# A minibinder for a bacterial G domain-containing protein

A tryptophan in a loop, close to a helix rich in threonine, marks the binding site on this bacterial G domain-containing protein. The binder is a 66-residue minibinder.

Target sequence: MEENNSGASQNNLDEQPFTITVFGKTGTGKSTTLNALFGLSCKTDPSVACTIEPQIAHFEKGHHIEKPIRVVDMPGIGESIDADMQYLPYYEKWIPETHSLVWVTQADTRAYKRDEIFLNHLLPLLHPSLFFTVALNRIDHLGVDEGEKSFDITTKQPSQAQLQILPEKIDDVYRLFKGVLKTTVLFEKHQIVPYSAVHRWGLDTLKTTIFTRRETLC

Starting binder: MKIKVVIIWPFSEEEGEKFLEDEEGLSLLLYYLDEDLFEQFLKYVPEKYRERVKELYERLKKERER

Modelled complex:
């Protein structure tokens, strides 16, 4: 193992590329999300990206982004903590360099126990300057009452019934994630972004949110 | 020590205009946005959209507080 000159130097987030790390358990649409947001195509076989190494992509500067952007697709949160502990070295390498952490999960479930357990295990690695986003995918699959309209695949829009239940869903997700995060990082409701990667709804809002960072005022 | 949360606008001019014209997507961003972050966001909004964005934000705040 090679030391990155860390023996005498400090890691300073202001000196790094703007770094976004992306987490998400299998089946949440993390790969589809990254493709939709950043144009990450199937240039790298997803099974190769799942072999053990995070996928890293670099982007040109944006309109008001003065640094190169680095998107780190973290190897998956799998079926068990023990299986995912093999990825711990990658979490320990990349989370300290992260400006914006994106936790991809899905709206069309009530089962967030795996998210809760895995996030608890990551808490020691989180730092207060990190901006935490819950990317709440698959809102197109939000269930509505019988007789009410669902997602309109022609217009690519959620129905009014879905939009009406969305605030309650966000409140539920907020309570769960806030309960885990507590005071480790700042977490407020605007940091939960509902979207549909497949139908490309809510992606611009997600993009704006994940490019939020914390700065020290001195 | 104080910590400020800052929005970094990731859009080109054309992409930004498309976002600002998408009232549903814009409302999604603005609905839970606190006033400090909204003021930062507003700095990226071209003048021709500013009054509509302010009016939308105020309307969404009232809906949120009902």
């Amino acid at each position: 193992m090679e030391e990155n000159n860390s023996g005498a130097s400090q890691n300073n987030l202001d000196e790094q590329p703007f770094t976004i790390t992306v987490f998400g358990k299998t089946g949440t649409g993390k790969s589809t999300t990254l493709n939709a947001l950043f144009g990450l195509s199937c240039k790298t076989d997803p099974s190769v990206a799942c072999t053990i190494e995070p996928q890293i992509a670099h982007f040109e500067k944006g309109h008001h982004i003065e640094k190169p952007i680095r998107v780190v697709d973290m190897p998956g949160i799998g079926e068990s903590i023990d299986a995912d502990m093999q990825y711990l070295p990658y979490y320990e390498k990349w989370i300290p360099e992260t400006h914006s952490l994106v936790w991809v999960t899905q709206a069309d479930t009530r089962a967030y126990k795996r998210d809760e357990i895995f996030l608890n295990h990551l808490l020691p690695l989180l730092h207060p300057s990190l901006f935490f986003t819950v990317a709440l995918n698959r809102i197109d699959h939000l269930g509505v009452d019988e007789g009410e309209k669902s997602f309109d695949i022609t217009t690519k829009q959620p129905s009014q019934a879905q939009l009406q239940i969305l605030p309650e869903k966000i409140d539920d997700v907020y309570r769960l994630f806030k309960g885990v995060l507590k005071t480790t990082v700042l977490f407020e409701k605007h940091q939960i972004v509902p979207y549909s990667a497949v139908h490309r709804w809510g992606l611009d809002t997600l993009k704006t949110t994940i490019f939020t960072r914390r700065e020290t005022l001195c | 020590m104080k910590i400020k949360v800052v929005i970094i606008w990731p859009f080109s001019e054309e992409e930004g205009e498309k976002f600002l014209e998408d009232e549903e997507g814009l409302s999604l961003l603005l609905y839970y946005l606190d006033e400090d972050l909204f003021e930062q966001f507003l700095k990226y909004v071209p003048e021709k959209y500013r009054e509509r964005v302010k009016e939308l934000y105020e309307r969404l705040k009232k809906e949120r507080e009902r």

Every structure and every change in binding described here comes from computation, not measurement. Each variant makes one replacement in the binder and is compared with the template, the best design up to that point.

## Isoleucine in place of Tyr44

Tyr44, in the binder's third helix, rests against target His64. What does isoleucine do in its place?

Computed binding goes up, and the variant becomes the template. Ile44 makes no lasting contact with the target, so the contacts leave the gain unexplained, though the tyrosine's contact appears dispensable.

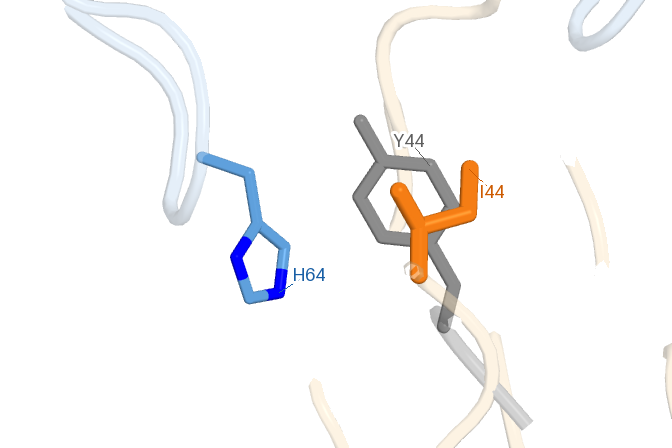
Isoleucine in place of Tyr44 near target His64, with the old side chain gray, the new one orange and target residues blue. In every panel, a dashed line is a polar contact in that particular model; some don't hold up in repeat predictions, and the text doesn't count them.

## Methionine in place of Glu24

Glu24, in the second helix, lies against target Trp201 and hydrogen-bonds to it. How does methionine compare?

It brings a predicted gain and is carried forward. The hydrogen bond is gone, but Met24 still packs against Trp201. A long, nonpolar side chain probably suits the broad indole ring better than a charged one.

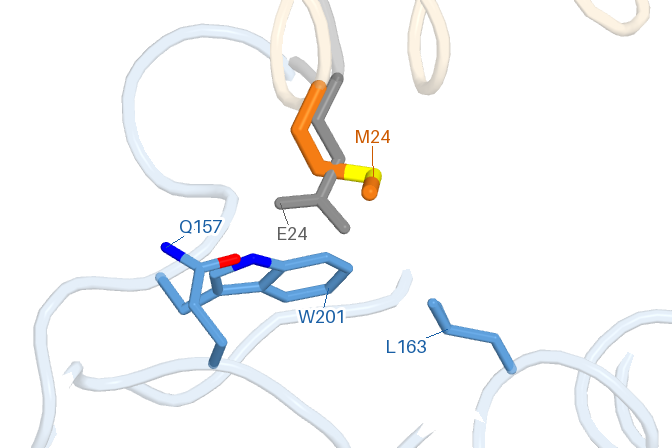
Methionine in place of Glu24, with target Gln157, Leu163 and Trp201.

## Phenylalanine in place of Leu29

Leu29, also in the second helix, touches target Thr205 and Thr208. What happens with phenylalanine?

Computed binding goes down, so leucine stays. Phe29 touches the same threonines, and its larger, rigid ring may fit less comfortably against the target helix.

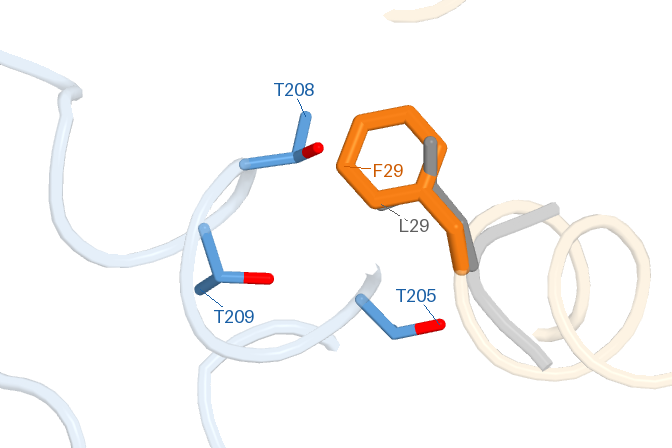
Phenylalanine in place of Leu29, with target Thr205, Thr208 and Thr209.

## Methionine in place of Phe11

Phe11 sits in a binder loop against target Asp204 and Lys207. What follows when methionine takes its place?

The predicted loss is large, and the variant is dropped. It has no reliable pose on the target, which suggests that a flexible chain cannot supply the flat ring's packing.

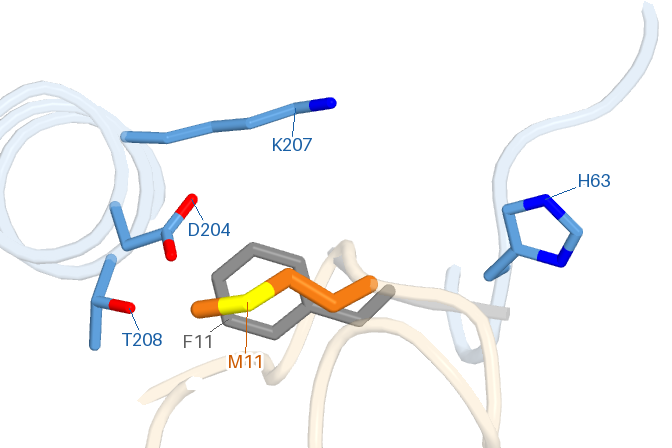
Methionine in place of Phe11, with target His63, Asp204, Lys207 and Thr208.

## Lysine in place of Ile3

Ile3, in a loop near the binder's N-terminus, leans on target Arg214. How does lysine fare?

Computed binding goes up sharply, making this the template. Lys3 packs against target Leu186 and Glu188 and forms a salt bridge with the glutamate. Pairing these charges plausibly outweighs the cost to binder Lys2, which loses its packing and backbone hydrogen bond with target Leu217.

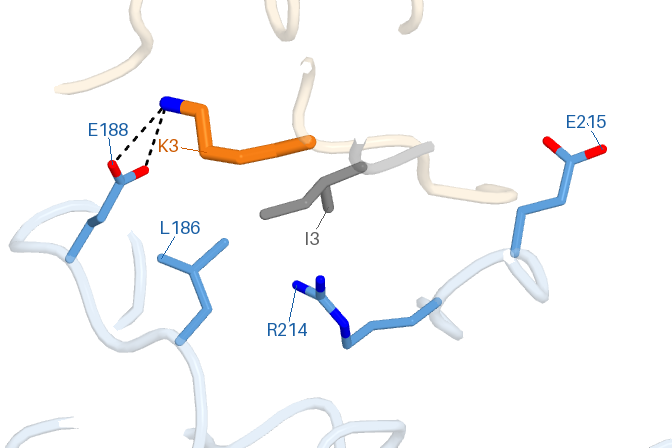
Lysine in place of Ile3, with target Leu186, Glu188, Arg214 and Glu215.

## Threonine in place of Met24

In the current template, Met24 touches target Leu163 as well as Trp201. What does threonine change?

The result is a predicted loss, and methionine is kept. Thr24 only grazes Trp201 and misses Leu163. Together with the glutamate comparison, this suggests that the position needs both reach and a nonpolar surface.

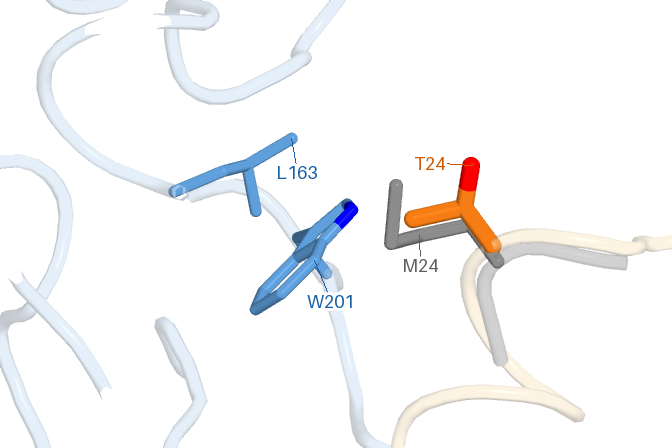
Threonine in place of Met24, with target Leu163 and Trp201.

## Arginine in place of Lys3

Lys3 lies along target Leu186 and Glu188, pairing with the latter's charge. How does arginine compare?

Computed binding is about level, and the template keeps lysine. Arg3 retains the salt bridge and the Leu186 contact, while binder Met24 loses touch with target Leu163. Either long, positive side chain seems to serve.

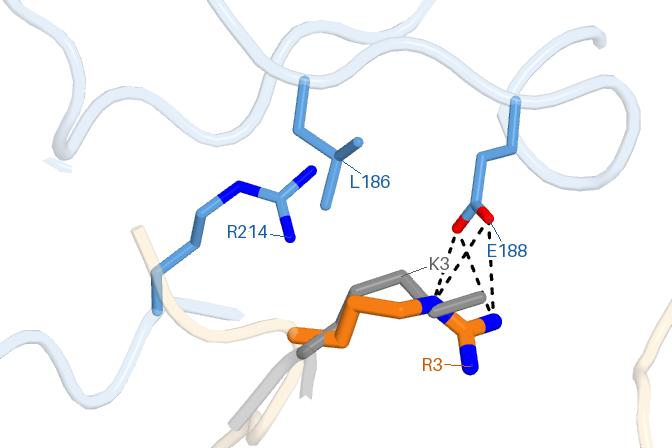
Arginine in place of Lys3, with target Leu186, Glu188 and Arg214.

## Phenylalanine in place of Leu29, with Lys3 present

Leu29 still meets target Thr205 and Thr208. What does phenylalanine do now that the template carries Lys3?

This time the predicted loss is large, and leucine again stays. Phe29 keeps the same partners, so a poor fit remains the likely cause, but the contacts do not explain the steeper drop.

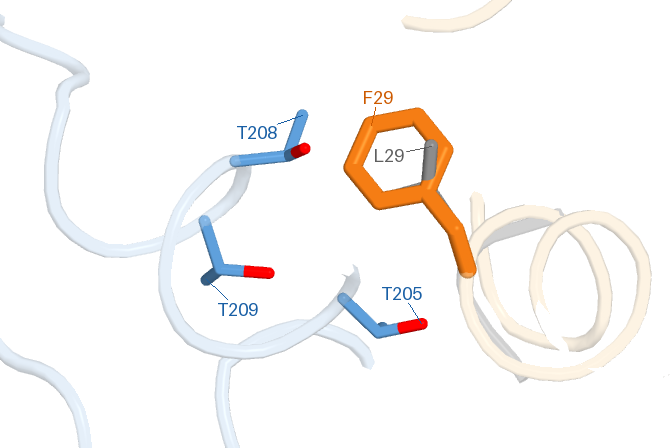
Phenylalanine in place of Leu29, with target Thr205, Thr208 and Thr209.

## Valine in place of Leu28

Leu28, in the second helix, nestles against target Trp201 and Thr205. What is the effect of valine?

Computed binding goes down steeply, and the replacement is rejected. The binder has no dependable placement. Valine is nonpolar but shorter and branched near the backbone, so it probably cannot fill leucine's space.

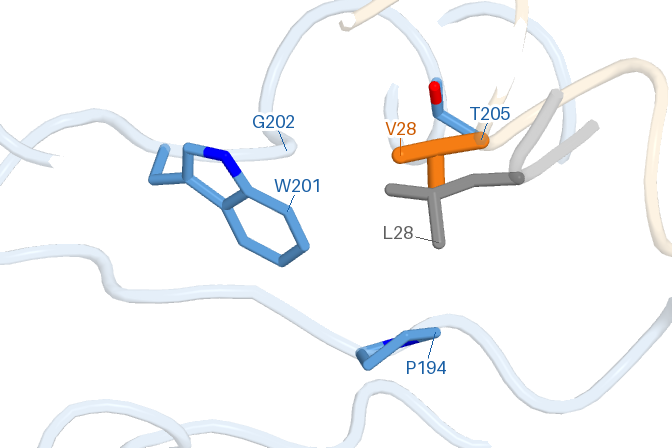
Valine in place of Leu28, with target Pro194, Trp201, Gly202 and Thr205.

## Asparagine in place of Phe19

Phe19, in the first helix, covers target Asp204 and Thr205. How does asparagine perform beside these polar residues?

A large predicted loss rules it out, and the pose becomes uncertain. Even polar residues offer carbon surface to pack against, and a small amide probably covers much less of it than a ring.

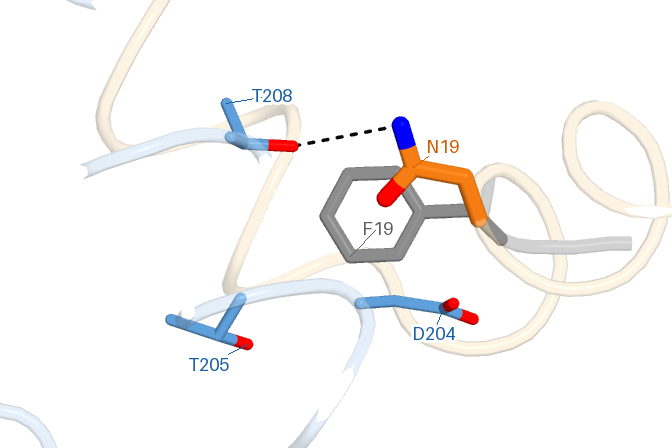
Asparagine in place of Phe19, with target Asp204, Thr205 and Thr208.

## Glutamine in place of Leu28

What happens when glutamine replaces Leu28 against target Trp201 and Thr205?

Computed binding goes down a long way, so Leu28 remains. No trustworthy complex emerges. Glutamine has the length that valine lacks, but its polar tip is likely unsuited to this spot.

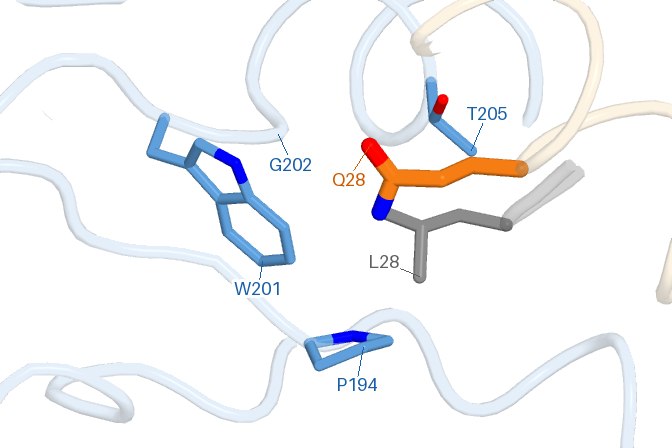
Glutamine in place of Leu28, with target Pro194, Trp201, Gly202 and Thr205.

## Threonine in place of Pro10

Pro10, in a binder loop, touches target Lys207 and Phe211. What does threonine do there?

It gives a large predicted loss and is discarded. The binder cannot be placed with confidence. Proline's ring may both provide packing and hold the loop in shape for neighboring Phe11.

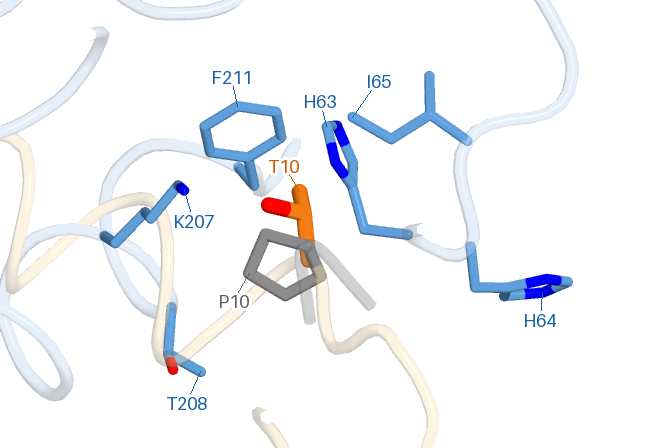
Threonine in place of Pro10, laid onto the earlier design's pose, with target residues including Lys207, Thr208 and Phe211.

## Alanine in place of Leu28

How does alanine compare with Leu28, which contacts target Trp201 and Thr205?

The predicted loss is again large, with no settled pose, and the template stands. Alanine probably leaves a gap. Taken together, valine, glutamine and alanine suggest that leucine's size, shape and nonpolar character all matter.

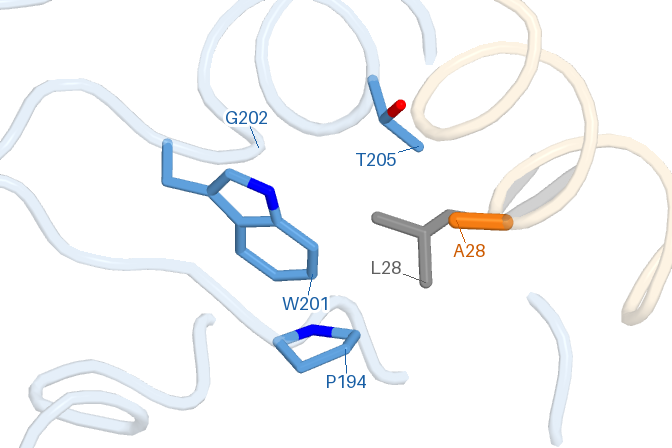
Alanine in place of Leu28, laid onto the earlier design's pose, with target Pro194, Trp201, Gly202 and Thr205.

## Arginine in place of Glu15

Glu15, in the first helix, has no persistent contact with the target. What comes of arginine here?

Computed binding hardly moves, so glutamate stays. Arg15 does form a salt bridge with target Asp204, but an exposed charge pair may earn little more than it costs in lost hydration and flexibility.

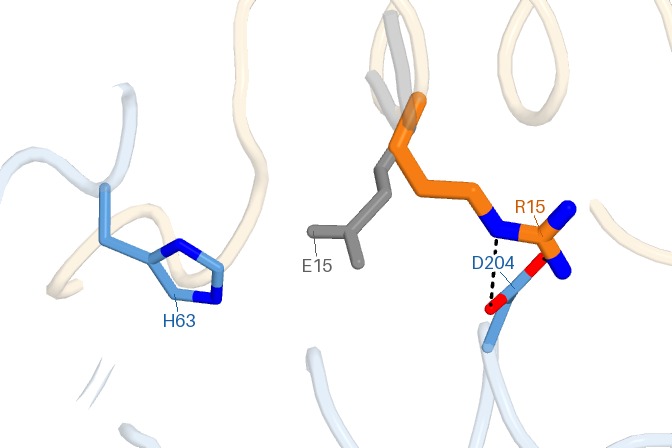
Arginine in place of Glu15, with target His63 and Asp204.

## Serine in place of Tyr32

Tyr32, in the loop after the second helix, lies against target Ile170, Lys189 and His190. How does serine fare?

Computed binding goes down heavily, and tyrosine is retained. The variant's position on the target is unresolved. Serine offers a hydroxyl but lacks the ring that presumably spans these residues.

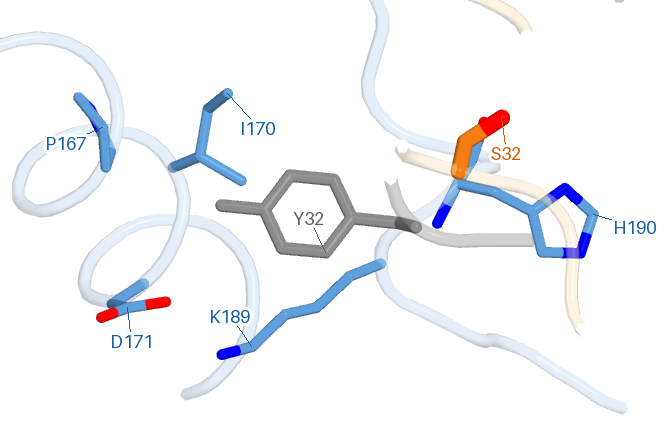
Serine in place of Tyr32, laid onto the earlier design's pose, with target residues including Ile170, Lys189 and His190.

## Leucine in place of Phe11

Phe11's steady partner in the current template is target Asp204. What does leucine do in its place?

Another large predicted loss leaves the template unchanged. As with methionine, there is no reliable pose, so being nonpolar seems insufficient without the ring's shape and size.

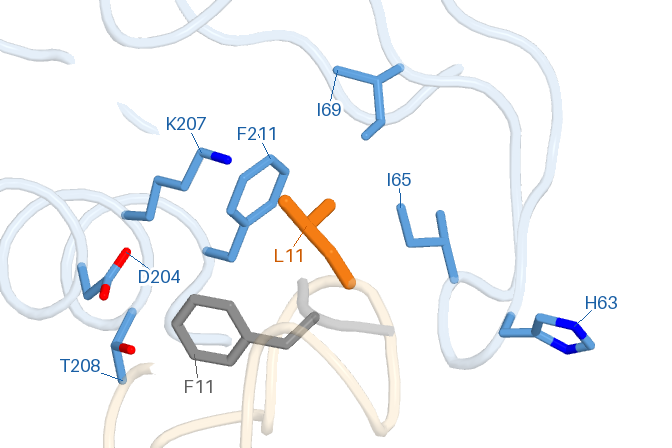
Leucine in place of Phe11, with target residues including Asp204, Lys207, Thr208 and Phe211.

## Alanine in place of Tyr32

What follows when alanine replaces Tyr32 beside target Ile170, Lys189 and His190?

Computed binding goes down sharply, the pose is uncertain, and the variant is set aside. Since alanine and serine fare alike, the missing bulk is a likelier cause than polarity.

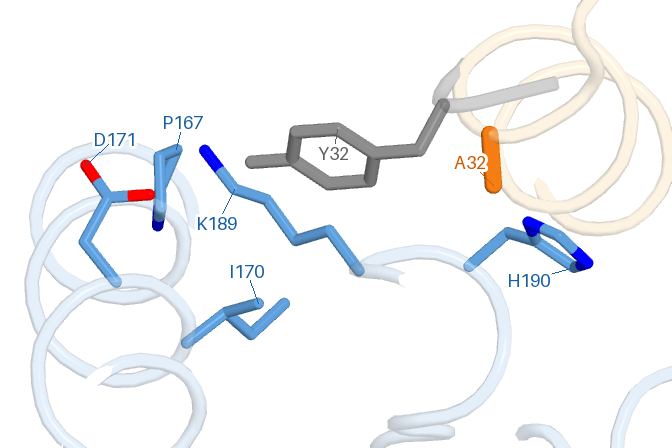
Alanine in place of Tyr32, with target residues including Ile170, Lys189 and His190.

## Tyrosine in place of Leu33

Leu33, in the same loop as Tyr32, touches target His190. How does tyrosine compare?

There is a predicted gain, and the variant becomes the template. Tyr33 also packs against His190. The partner is unchanged, but an aromatic ring may meet the histidine more broadly than leucine does.

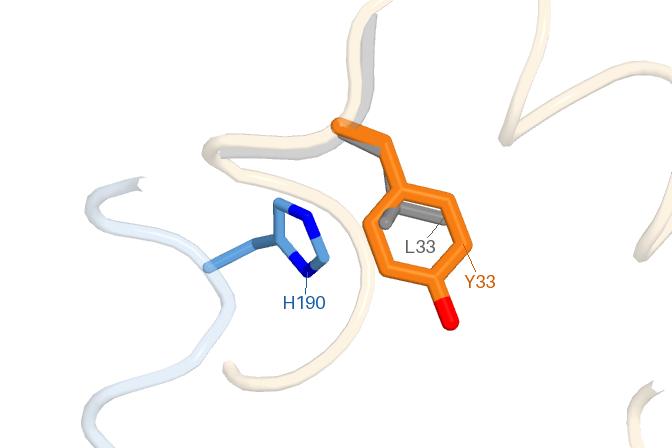
Tyrosine in place of Leu33, with target His190.

## What this target wants from a binder

The best design carries Lys3, Met24, Tyr33 and Ile44. Its computed binding is far above that of the starting binder, and its interface is predicted with confidence.

Final binder: MKKKVVIIWPFSEEEGEKFLEDEMGLSLLLYYYDEDLFEQFLKIVPEKYRERVKELYERLKKERER

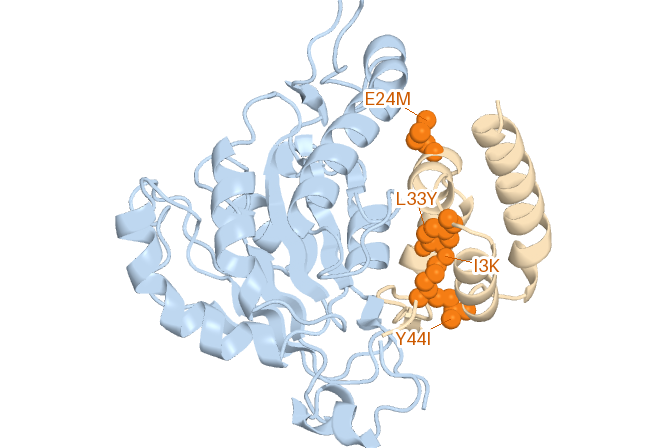
The final complex, with the target pale blue, the binder pale orange and side chains that differ from the start as orange spheres.

The predictions favor close, well-shaped packing along the target helix from Asp204 to Thr208, supplied by binder Pro10, the rings of Phe11 and Phe19, and Leu29. Around target Trp201, they favor leucine at binder position 28 and a long, nonpolar side chain at 24. Near target His190, they favor tyrosines at binder positions 32 and 33.

Backbone hydrogen bonds also hold the modelled interface, joining binder Lys4, Val6 and Ile8 to target Glu215, Arg213 and Phe211, and binder Gly25 to target Thr205. No variant tests those binder positions.

Lysine or arginine is favored at binder position 3, probably because of target Glu188. That salt bridge is not among the final model's steady contacts, however, and binder Asp34 sits near the same glutamate with a like charge. An added salt bridge to target Asp204 brings no clear predicted gain.

The predictions argue against shrinking the packing residues or making them polar, against exchanging the ring of Phe11 for a nonaromatic chain, and against enlarging Leu29 to phenylalanine.